User: The target is a type 3 multicopper oxidase from Enterobacterales, possibly just one domain: MGLAGLVLIEDEESGRLLLPKQWGIDDVPVIVQDKKFTAAGEIDYQLDVMSAAVGWFGDTLLTNGALYPEHAAPRGWLRLRLLNGCNARSLNFATSDKRPLYVVASDGGLLAEPVKVDELPVLMGERFEVLVDTSDGKPFDLVTLPVSQMGMAIAPFDKPQPVLRVQPLVIPASGKLLDTLAALPALPSLTGLTQRQLQLSMDPMLDRMACRR
The starting antibody Fv is: VH: EVQLQESGPSLVKPSQTLSLTCSVTGDSIKYSLTSWIRKFPGNKLEYMGYIFQFDNKEYHPSLKSRISITRDTSKNQYYLQLNSVTTEDTATYYCARDNLDYWGQGTSVTVSS VL: DIVLTQSPATLSVTPGDSVSLSCRASQSIGDLLHWYQQKSHESPRLLIKYANDLASGIPSRFSGSGSGTDFTLSINSVETEDFGMYFCQQDKELPITFGGGTKLEIK
Where do they meet?

Reply: Every structure and binding outcome here is computed, with nothing measured. Numbering runs sequentially along each chain; antibody residues are marked heavy or light, and unmarked ones belong to the target. The site centers on a largely hydrophobic stretch, Pro168 to Ile171, with Ile25, Arg75 and the Gly137 to Pro139 loop around it.

User: Light Lys92 grazes Arg75. What does changing light lysine 92 to aspartate do to binding?

Reply: Nothing notable is predicted, so the starting design remains the reference, the best so far. The pose shifts and light Asp92 hydrogen-bonds to Arg75 through its backbone, which needs no particular side chain.

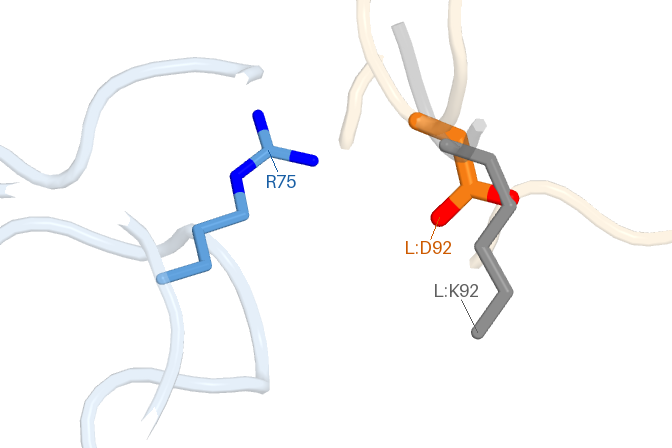
Light lysine 92 to aspartate beside Arg75, with the old side chain gray, the new one orange and target residues blue. The close-ups each come from a single predicted structure, whose polar contacts are dashed; some don't hold up in repeat predictions, and the text doesn't count them.

User: Heavy Tyr31 rests against Arg208. Does heavy tyrosine 31 to asparagine weaken or strengthen the grip?

Reply: Neither, in the model, and the reference stays. Heavy Asn31 has no lasting contact and heavy Leu33 leaves Leu169, while heavy Phe54 reaches Gln22. The Arg208 contact seems dispensable.

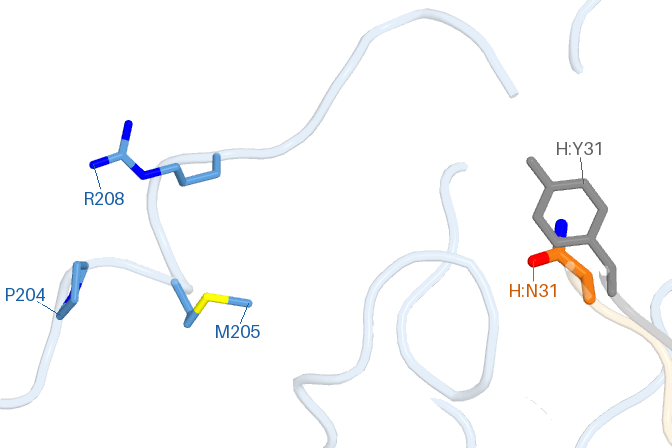
Heavy tyrosine 31 to asparagine, with Pro204, Met205 and Arg208.

User: Next come heavy tyrosine 31 to glutamine, light leucine 32 to tyrosine and light tyrosine 50 to valine. The old residues touch Arg208, Gly137, and Lys138 with Pro139, respectively. Does this variant outperform the reference?

Reply: No, it is predicted to do far worse and is dropped. No reliable pose emerges, so contacts cannot show which change is responsible.

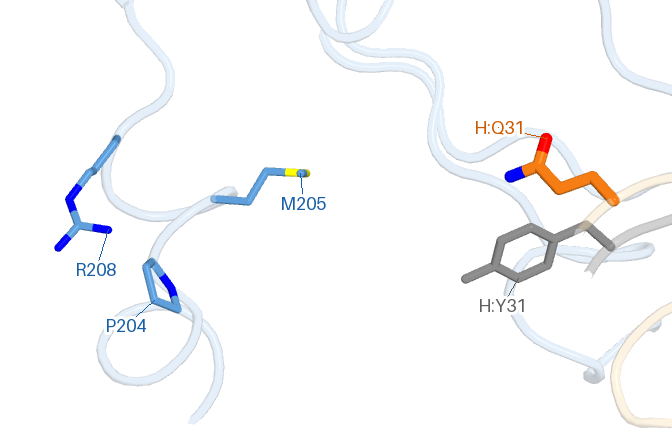
Heavy tyrosine 31 to glutamine, with Pro204, Met205 and Arg208.

User: Heavy Ile29 has no steady contact. With heavy isoleucine 29 to arginine, does the antibody hold on more tightly?

Reply: By prediction, yes, and this becomes the reference. Heavy Arg29 only brushes Ala72, but heavy Tyr31 moves from Arg208 onto Gly24 and Ile25, and the light Lys92 backbone hydrogen-bonds to Arg75. The benefit is probably indirect, through a reseated heavy loop.

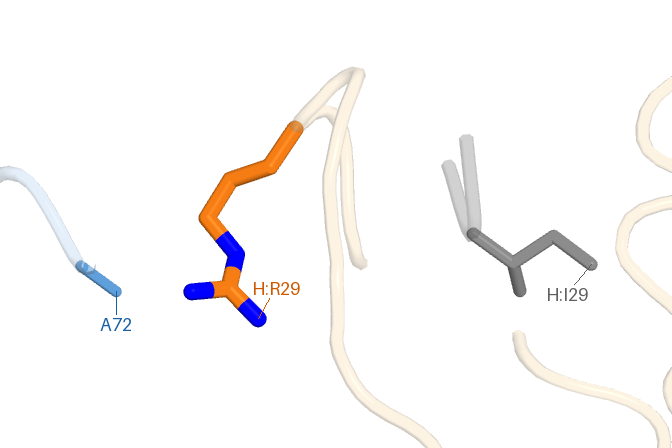
Heavy isoleucine 29 to arginine near Ala72, with the old binder laid onto the new pose.

User: Heavy Phe52 now lies against Ile25, Pro74, Leu169 and Ile171. What does heavy phenylalanine 52 to histidine do?

Reply: Predicted binding holds steady, and the reference stands. In a shifted pose, heavy His52 keeps Ile25 and hydrogen-bonds to the Ala72 backbone, while nearby heavy residues engage Glu70 and Ala72. New polar contacts may offset the lost hydrophobic packing.

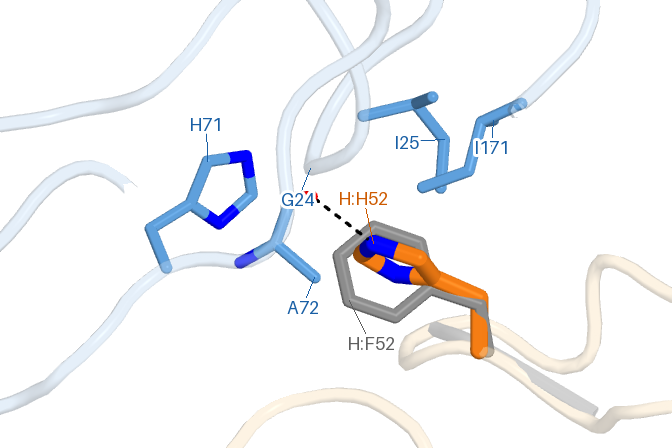
Heavy phenylalanine 52 to histidine near Ile25, Ala72 and Ile171, with the old binder laid onto the new pose.

User: Light Leu32 sits on Gly137. Does light leucine 32 to histidine weaken or strengthen the grip?

Reply: It greatly weakens the modelled grip and is discarded. Light His32 keeps Gly137 and adds a hydrogen bond to the Asp136 backbone, but light Lys92 loses Arg75 and light Ile96 loses Val170. The polar ring may fit poorly enough to disturb the neighboring loop.

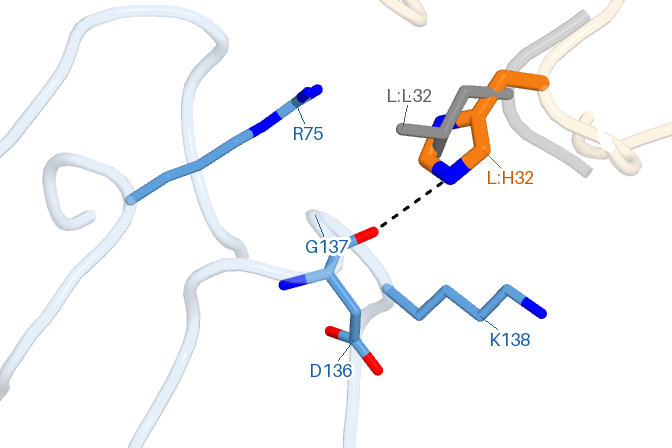
Light leucine 32 to histidine, with Arg75, Asp136, Gly137 and Lys138.

User: Heavy Tyr50 touches Ile171, heavy Asn99 touches Leu169 and hydrogen-bonds to the Pro168 backbone, and light Leu94 touches Val170. Do heavy tyrosine 50 to proline, heavy asparagine 99 to leucine and light leucine 94 to threonine together outperform the reference?

Reply: No, they fall far below it in the prediction and are not kept. Heavy Pro50 scarcely reaches Ile171 and heavy Leu99 loses its contacts, though light Thr94 retains Val170. Heavy Arg29 gains a salt bridge with Glu70, but heavy Asp98 also nears that like charge. Lost packing and hydrogen bonding plausibly contribute, with no single change isolated.

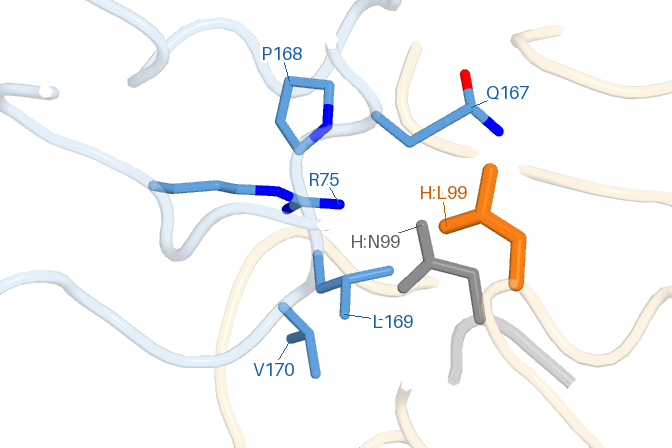
Heavy asparagine 99 to leucine, with Pro168, Leu169 and Val170.

User: Back at heavy Phe52 and its four hydrophobic partners, does heavy phenylalanine 52 to arginine give a tighter hold?

Reply: No, the predicted hold is far looser, with no dependable pose, so phenylalanine stays. This patch probably accepts a neutral ring such as histidine much more readily than a long, charged side chain.

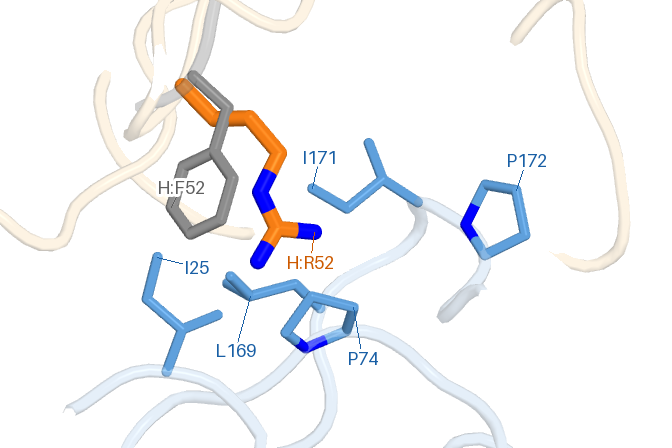
Heavy phenylalanine 52 to arginine near Ile25, Pro74, Leu169 and Ile171, with the variant laid onto the earlier pose.

User: The light Lys92 backbone now bonds to Arg75. What does light lysine 92 to aspartate do on this reference?

Reply: Computed binding is about the same, so lysine stays. The backbone bond persists and no salt bridge forms, suggesting that charge matters little here.

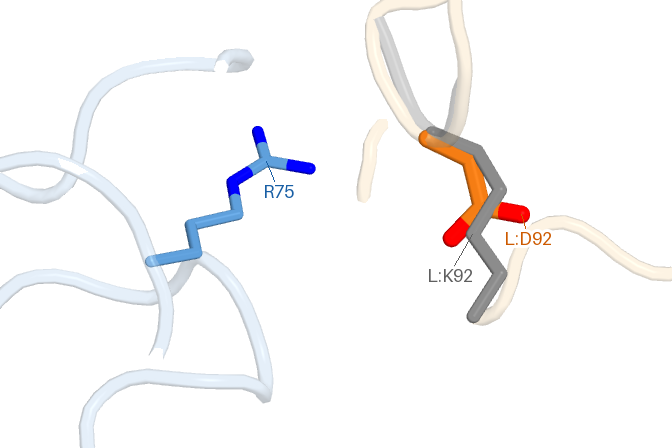
Light lysine 92 to aspartate beside Arg75, with the old binder laid onto the new pose.

User: Heavy Asp98 leans on Leu169. Does heavy aspartate 98 to asparagine weaken or strengthen the grip?

Reply: Neither, by prediction, and it is not adopted. Heavy Asn98 keeps Leu169, heavy Arg29 pairs with Glu70, and heavy Phe52 loses Pro74. Shape seems to count more than charge at this position.

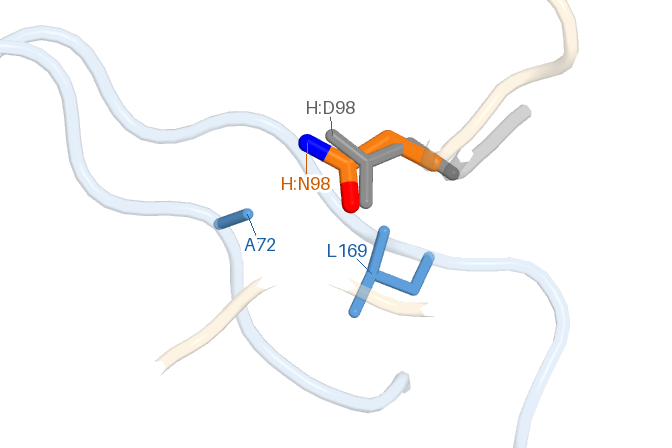
Heavy aspartate 98 to asparagine, with Ala72 and Leu169.

User: Heavy Leu33 contacts Leu169 and Ile171. Does heavy leucine 33 to tyrosine outperform the reference?

Reply: No, it badly underperforms in the model, so leucine stays. Heavy Tyr33 keeps only Leu169, while heavy Tyr31 loses Ile25, heavy Asp98 loses Leu169, and heavy Asn99 loses its bond to Pro168. The larger ring likely pushes its neighbors off the target.

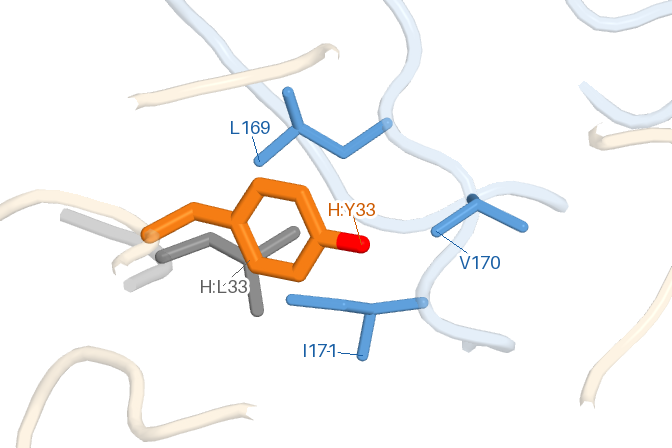
Heavy leucine 33 to tyrosine, with Leu169, Val170 and Ile171.

User: Take heavy serine 28 to leucine, heavy phenylalanine 54 to glutamate and light glycine 30 to aspartate. Only heavy Phe54 has steady contacts, with Gln22 and Ile25. Does this variant hold on more tightly?

Reply: The prediction says yes, and all three enter the reference. None of the new residues makes a lasting contact, and heavy Gln53 leaves Ile25. The contacts do not explain the gain, and no one change can take credit.

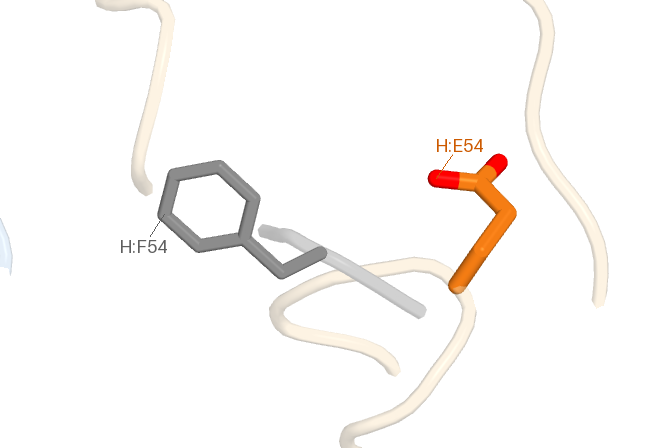
Heavy phenylalanine 54 to glutamate, with the old binder laid onto the new pose and no target residue close enough to draw.

User: Heavy Tyr50 touches Ile171, heavy Phe52 covers its hydrophobic patch, and light Asp91 touches Val170 and holds Arg75 by a salt bridge and a backbone hydrogen bond. What do heavy tyrosine 50 to lysine, heavy phenylalanine 52 to tyrosine and light aspartate 91 to phenylalanine do together?

Reply: They sharply weaken predicted binding and are dropped. The pose shifts: heavy Lys50 just skims Leu169, heavy Tyr52 lies on Ala72 and Leu169, and light Phe91 keeps only the backbone bond. Heavy Gln53 gains hydrogen bonds to His71 and Ala72, but heavy Leu33 loses both partners. Losing the salt bridge and the cover over Ile171 may both matter.

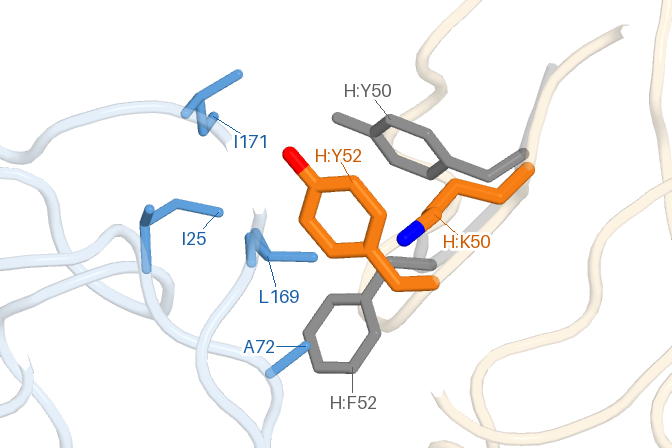
Heavy phenylalanine 52 to tyrosine and heavy tyrosine 50 to lysine near Ile25, Ala72, Leu169 and Ile171, with the old binder laid onto the new pose.

User: Now heavy phenylalanine 52 to tyrosine, on that same patch, joins light asparagine 52 to serine and light aspartate 53 to threonine, where neither has steady contacts. Is the grip weaker or stronger?

Reply: The modelled grip is essentially unchanged, and the reference stands. Heavy Tyr52 keeps all four partners, and both light positions stay clear of the target. Tyrosine seems to fit, pointing to its companion changes in the previous step.

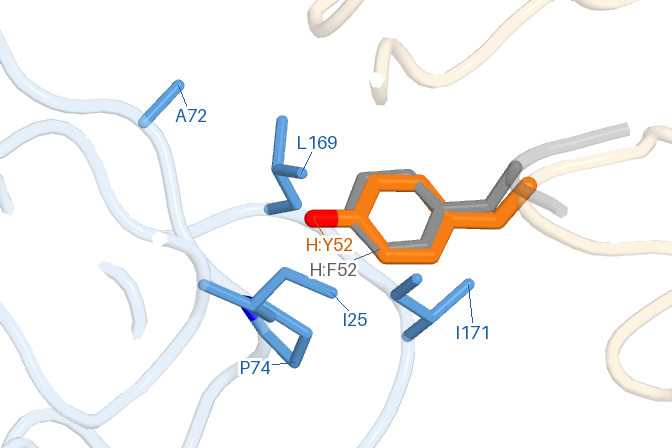
Heavy phenylalanine 52 to tyrosine, with Ile25, Ala72, Pro74, Leu169 and Ile171.

User: Consider heavy phenylalanine 52 to isoleucine, light aspartate 91 to phenylalanine and light lysine 92 to aspartate, affecting the hydrophobic patch and the contacts with Arg75 and Val170. Does this variant outperform the reference?

Reply: No, it is predicted to underperform and is not kept. Heavy Ile52 misses Leu169, and light Phe91 lies against Arg75 and Val170 without a salt bridge. Both backbone bonds to Arg75 survive, while contacts elsewhere are gained and lost. Since light Asp92 alone is neutral, the lost ring or salt bridge is the likelier cause.

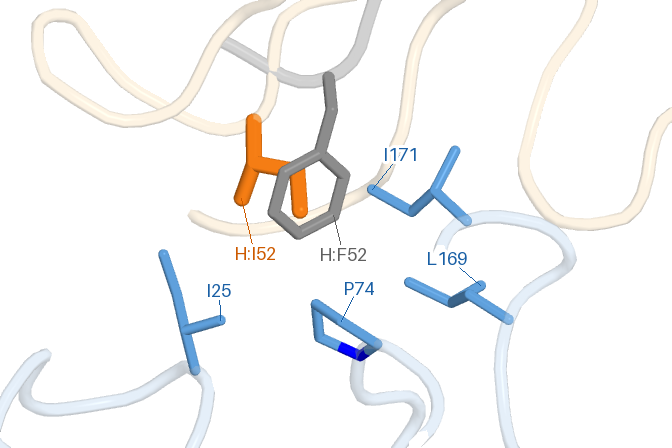
Heavy phenylalanine 52 to isoleucine, with Ile25, Pro74, Leu169 and Ile171.

User: Which design comes out best, and what does this target want?

Reply: The best carries heavy Leu28, Arg29 and Glu54 with light Asp30, and is predicted to bind better than the start, with a confidently modelled interface: VH: EVQLQESGPSLVKPSQTLSLTCSVTGDLRKYSLTSWIRKFPGNKLEYMGYIFQEDNKEYHPSLKSRISITRDTSKNQYYLQLNSVTTEDTATYYCARDNLDYWGQGTSVTVSS VL: DIVLTQSPATLSVTPGDSVSLSCRASQSIDDLLHWYQQKSHESPRLLIKYANDLASGIPSRFSGSGSGTDFTLSINSVETEDFGMYFCQQDKELPITFGGGTKLEIK

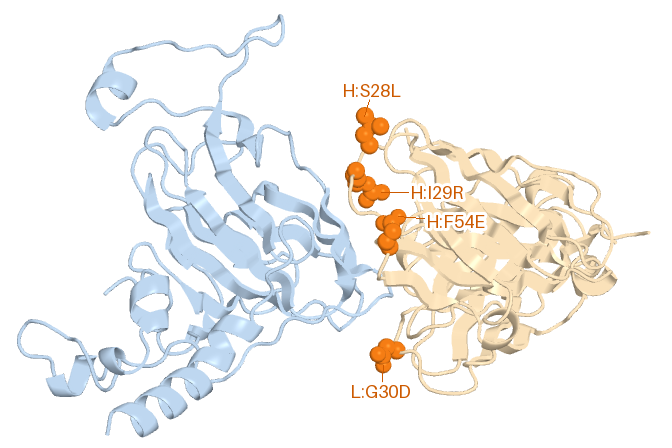
The whole final complex, with the target pale blue, the binder pale orange and side chains that differ from the start as orange spheres.

The predictions favor hydrophobic cover over Leu169 to Ile171: leucine at heavy 33, an uncharged ring at heavy 52, and heavy Tyr50 with light Leu94 and Ile96. Heavy Arg29 seems to help indirectly, with heavy Tyr31 settling on Gly24 and Ile25. Light Leu32, Asp31 and Tyr50 hold the Gly137 to Pro139 loop.

They also favor keeping heavy Asn99 bonded to the Pro168 backbone and light Asp91 paired with Arg75, although these, like both Tyr50 residues, change only in combinations. Light 92 tolerates either charge, and heavy 98 needs none. The models argue against tyrosine at heavy 33, arginine at heavy 52 and histidine at light 32, where a new hydrogen bond does not make up for the contacts lost around it.